The target was a response regulator from Roseobacter.

Target sequence: MKILLVEDDLVFAHSVAEEFRSFGYSVDTVRSVSDGMSRILRVNYCLAILDVFVTDGATVSLSNFLRIRSPNIPILSITGATVFEHGDHNEAMSVDYLLRKPISPKEIVEIGSYLMGPNFPLPETCASMSPPV

Starting minibinder sequence: EPLRTISKQQLRDVLDFFTNFLKEELGKYLKPGSPEELALVALFDAIGARDGTPAERRALIAEAVEAWEEFRRRQ

All structures and changes in binding described here were computed, not measured.

The first variant carried W68Y, in helix 3 of the binder, and was expected to be a weaker binder than the starting design. W68 had rested against target L41, whereas the tyrosine variant could not be placed on the target with confidence. The smaller, more polar ring may have covered the leucine less well. The starting design remained the running best.

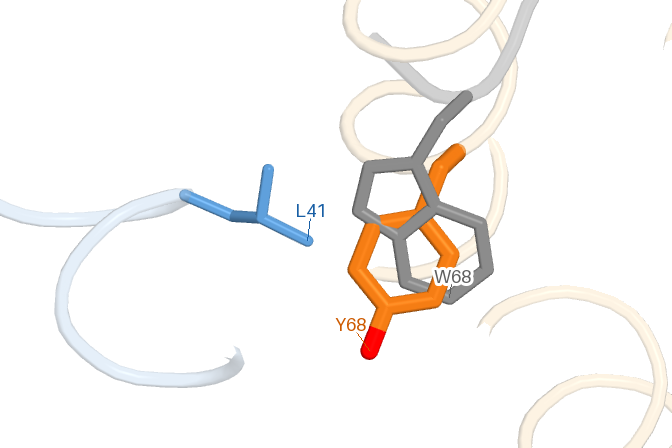
W68Y beside target L41, with the old side chain in gray, the new one in orange and the target in blue. The close-ups each come from a single predicted structure, whose polar contacts are dashed; a bond that most other predictions lack is treated as absent in the text.

F18V, in helix 1, greatly improved predicted binding and became the running best. The phenylalanine had contacted target M37, L41 and F65. Valine kept only the contact with F65, while the binder's neighboring F17 gained one with target L62. A large ring at position 18 may have crowded the interface, so that a compact hydrophobic side chain let the helix settle more favorably.

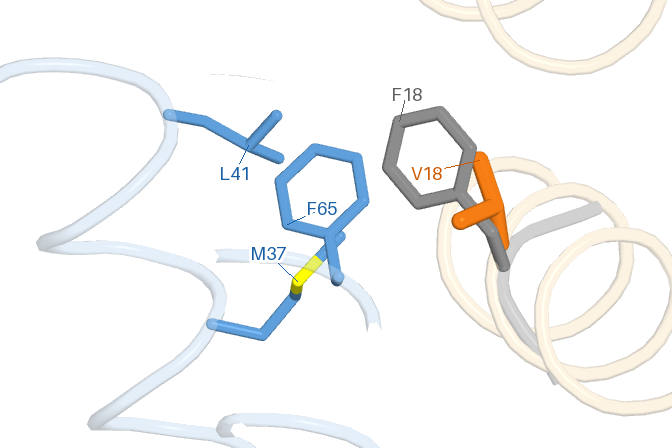
F18V with target M37, L41 and F65.

With T5R, in the binder's N-terminal loop, computed binding went down sharply, and the substitution was dropped. Neither threonine nor arginine made a steady contact with the target. Elsewhere, binder V65 reached target L41, but binder E25 lost its hydrogen bond to target S38. That loss may have contributed, although the contacts did not explain the size of the effect.

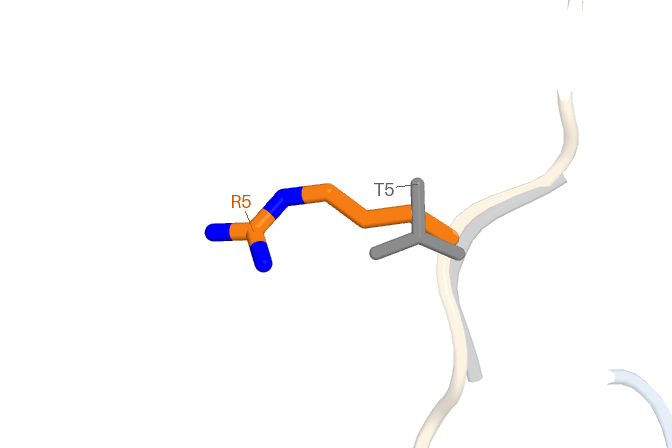
T5R, with no target residue near enough to be drawn.

The predicted effect of Q10N, in helix 1, was negative, so glutamine stayed. The shorter asparagine preserved the hydrogen bond to the backbone of target A92 and added a contact with target N64, but the bond between binder E25 and target S38 was again lost. Reaching the same backbone with a shorter side chain may have shifted the helix.

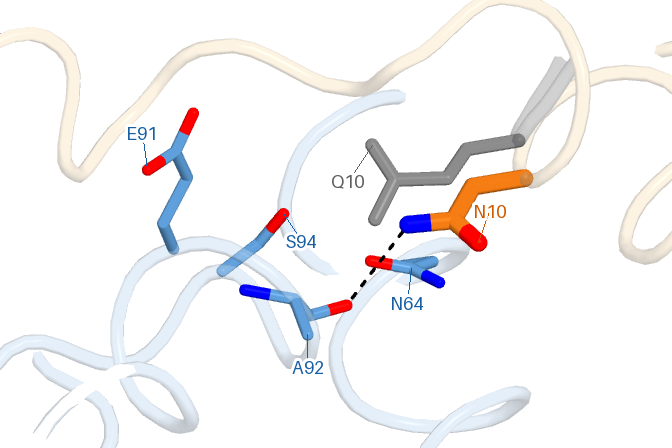
Q10N with target N64, E91, A92 and S94.

The helix 1 variant F21H was expected to be a much weaker binder than the running best and was set aside. F21 had lain across target S34, M37, S38 and L41; with histidine, no reliable complex was modelled. A smaller, polar ring was probably a poor match for the nonpolar methionine and leucine in this patch.

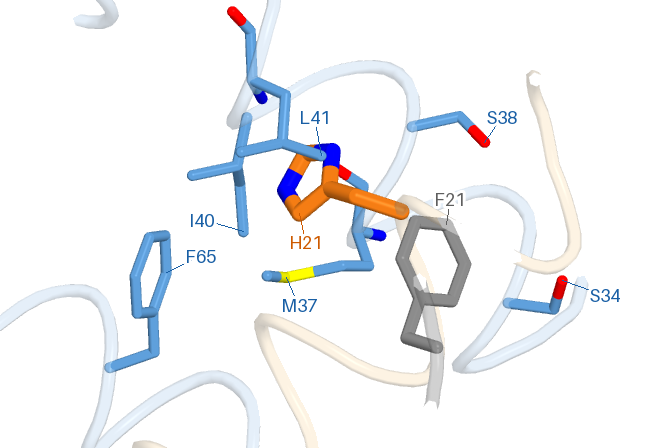
F21H laid onto the earlier design's pose, with target S34, M37, S38, I40, L41 and F65.

V14Y, also in helix 1, greatly reduced predicted binding and was not kept. Valine had nestled among target N64, F65 and I68, and its replacement left the binder's placement uncertain. The likely cause was size, since a site suited to valine would have little room for a phenol ring.

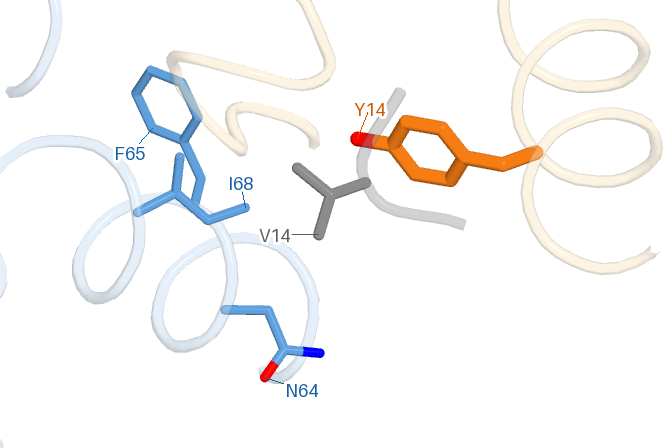
V14Y superimposed on the earlier design's pose, with target N64, F65 and I68.

Computed binding went up with E1G, at the binder's N-terminus, and this substitution joined F18V in the running best. Position 1 had no lasting contact with the target before or after. Binder V65 gained a contact with target R69, while binder Q10 lost its hydrogen bond to the backbone of target A92. Glycine removed a negative charge and allowed more flexibility, but the contacts offered no clear reason for the gain.

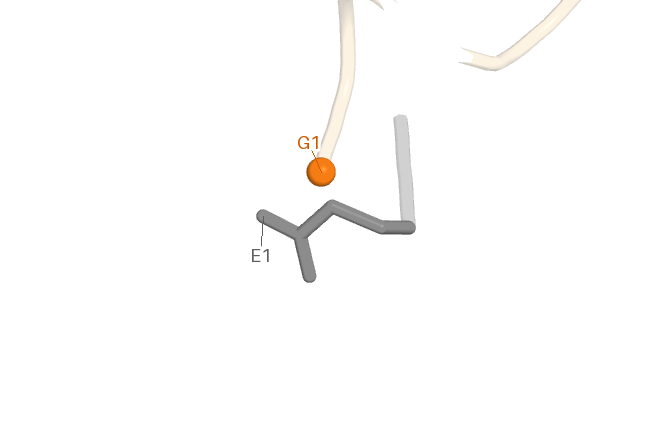
E1G, with no target residue within drawing range.

F21L and E25L were made together in helix 1, and their predicted effect was strongly negative. Binder F21 had covered target S34, M37, S38 and L41, and binder E25 had hydrogen-bonded to the same S38. The variant had no well-defined position on the target. Leucine offers neither a broad aromatic face nor a hydrogen-bonding side chain, so either substitution could have been responsible. Neither was carried forward.

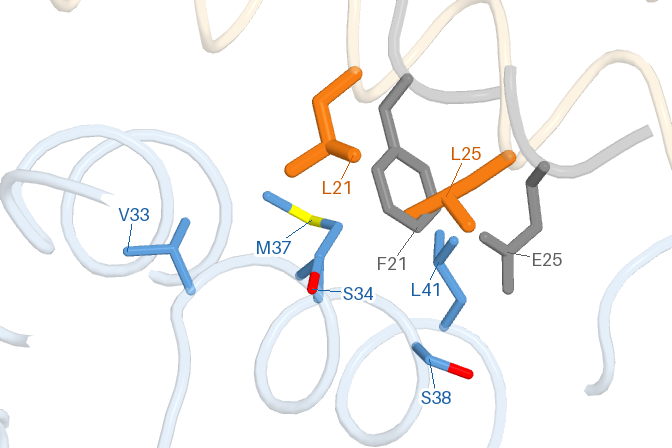
F21L and E25L with target V33, S34, M37, S38 and L41.

For R58F, in helix 3, predicted binding was much reduced, leaving the running best as it was. The arginine had only grazed target I68, yet the phenylalanine variant gave no dependable model of the complex. So marginal a contact did not explain the result; the charged side chain may have mattered to the binder's own structure.

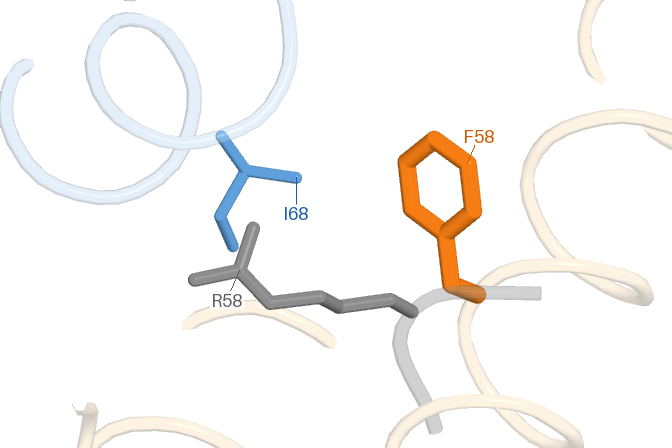
R58F laid onto the earlier design's pose, with target I68.

Y29D, in helix 1, sent computed binding steeply down and was discarded. In the running best, tyrosine made only light contact with target R42. Aspartate might in principle have paired with that arginine, but no convincing bound arrangement emerged. It may have been too short to reach, and it is also generally unfavorable within a helix.

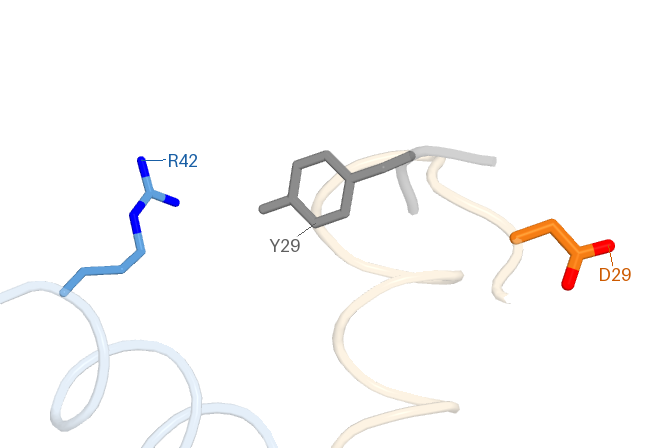
Y29D overlaid on the earlier design's pose, with target R42.

A variant combining L3R and I6L in the N-terminal loop was expected to be a stronger binder and became the running best. L3 had made a backbone hydrogen bond to target R67, whereas R3 formed a salt bridge with target D96. Binder L6 lay against target N64, R67 and I68, as isoleucine had, and binder V65 lost its contact with target R69. The new charge pair was a plausible source of the gain, but neither substitution was tested alone.

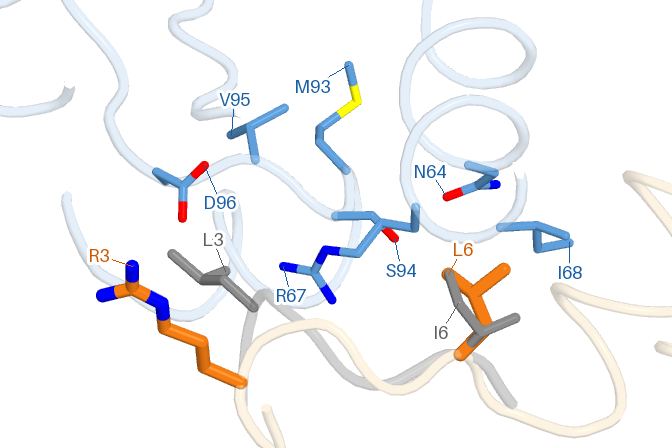
L3R and I6L with target N64, R67, I68, M93, S94, V95 and D96.

In helix 1, F17Q had a large negative predicted effect and was rejected. The ring had sat against target V33, M37, S61 and L62, a mostly nonpolar surface. With glutamine the binder could not be positioned reliably, consistent with the cost of burying a polar amide there.

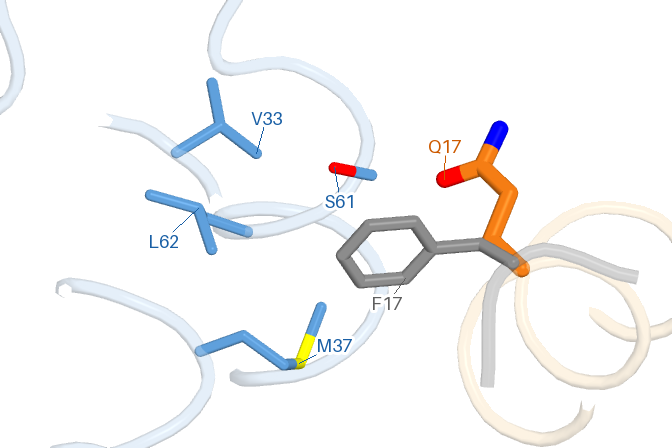
F17Q with target V33, M37, S61 and L62.

At the same position, F17N greatly reduced predicted binding, so phenylalanine was retained. The shorter amide also left the complex poorly defined. Together, the two variants suggested that the patch around target V33 and L62 needed hydrophobic cover, though they did not show whether it had to be aromatic.

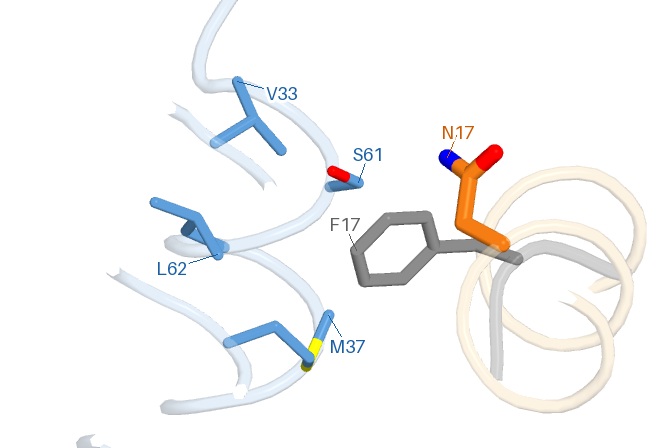
F17N with target V33, M37, S61 and L62.

The helix 3 substitution V65F gave what was expected to be a far weaker binder, and it was not adopted. Valine had contacted only the target's F65. The new ring also reached target L41 and R69, and binder L22 and W68 both gained contact with that leucine. As at binder position 18, wider contact went with poorer predicted binding, perhaps because the extra bulk disturbed the seating of the helices.

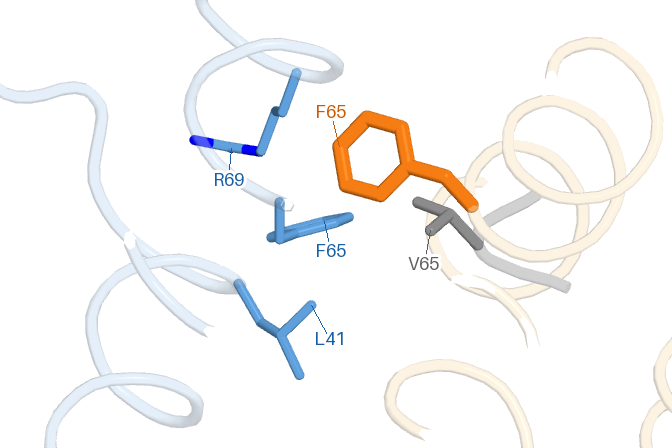
Binder V65F with target L41, F65 and R69.

With R4D in the N-terminal loop and K28R in helix 1, predicted binding was essentially unchanged, and the running best stood. Binder R4 had formed a salt bridge with target D96 and a hydrogen bond to the backbone of target P71, while lying against the similarly charged target R67. D4 made no steady contact, and binder Q10 lost its hydrogen bond to the backbone of target E91. Binder position 28 traded a glancing contact with target S38 for one with target D35. Relief of the repulsion from R67 may have offset the losses, but the two substitutions were not separated.

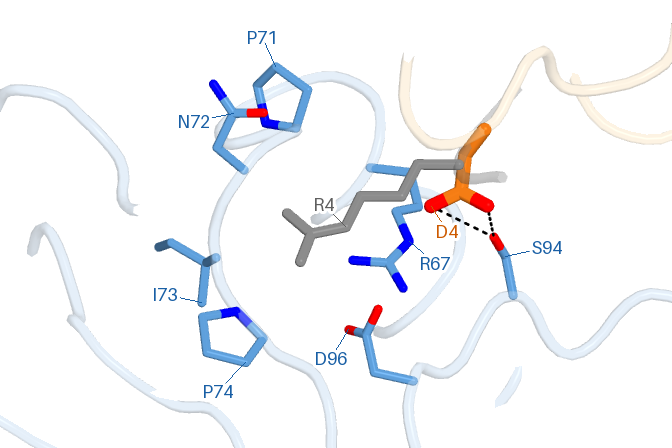
R4D with target R67, P71, N72, I73, P74, S94 and D96.

L6E, in the N-terminal loop, brought computed binding down by a wide margin and was not retained. Leucine had fitted against target N64, R67 and I68, whereas the glutamate variant yielded no trustworthy placement. Despite the nearby arginine, this site appeared to favor a nonpolar side chain, in keeping with its acceptance of both isoleucine and leucine.

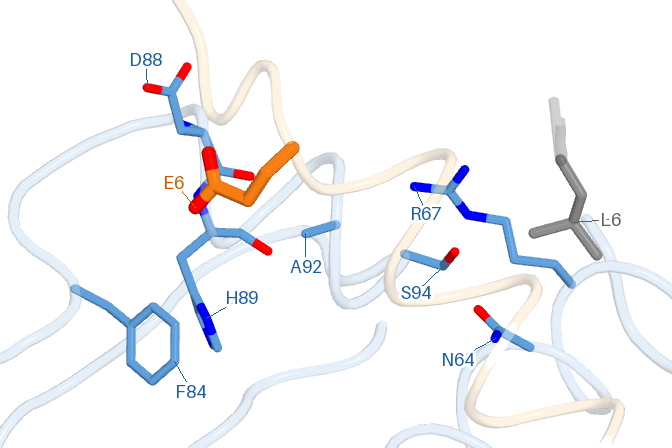
L6E laid onto the earlier design's pose, with target N64, R67, F84, D88, H89, A92 and S94.

The best design overall carried E1G, L3R, I6L and F18V. It was expected to be a much stronger binder than the starting design, and its interface was modelled with confidence.

Final sequence: GPRRTLSKQQLRDVLDFVTNFLKEELGKYLKPGSPEELALVALFDAIGARDGTPAERRALIAEAVEAWEEFRRRQ

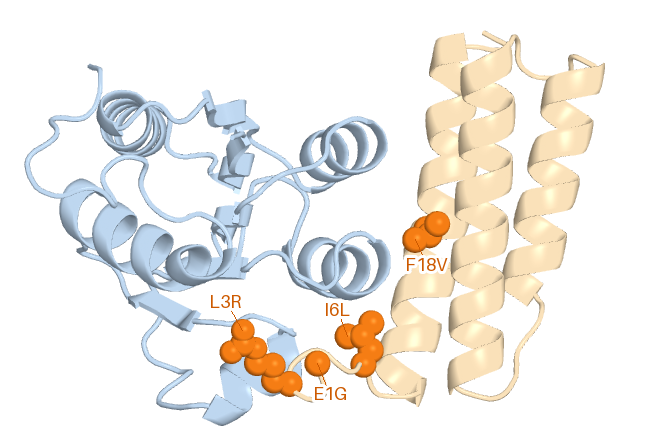
The final complex, with the target in pale blue, the binder in pale orange and the side chains that differ from the start as orange spheres.

The predictions favored a hydrophobic binder face with side chains sized to each site. Large nonpolar rings at F17 and F21 covered the surface around target V33, M37, L41 and L62. Compact valines at binder positions 14, 18 and 65 suited target F65, while the aliphatic binder residues L6, L11 and I61 met target I68.

Polar contacts bordered this core in the best design. Binder R3 and R4 paired with target D96, although R4 appeared replaceable, and binder E69 paired with target R69. Binder Q10 hydrogen-bonded to target E91, A92 and S94, and binder E25 and Y29 to target S38 and R42, respectively.

The predictions disfavored polar or charged replacements at binder positions 6, 17 and 21, aromatic bulk at 14, 18 and 65, and shorter side chains at 10 and 29. They also favored keeping binder T5, R58 and W68 over the alternatives tried, even though these residues made no steady contact in the final interface.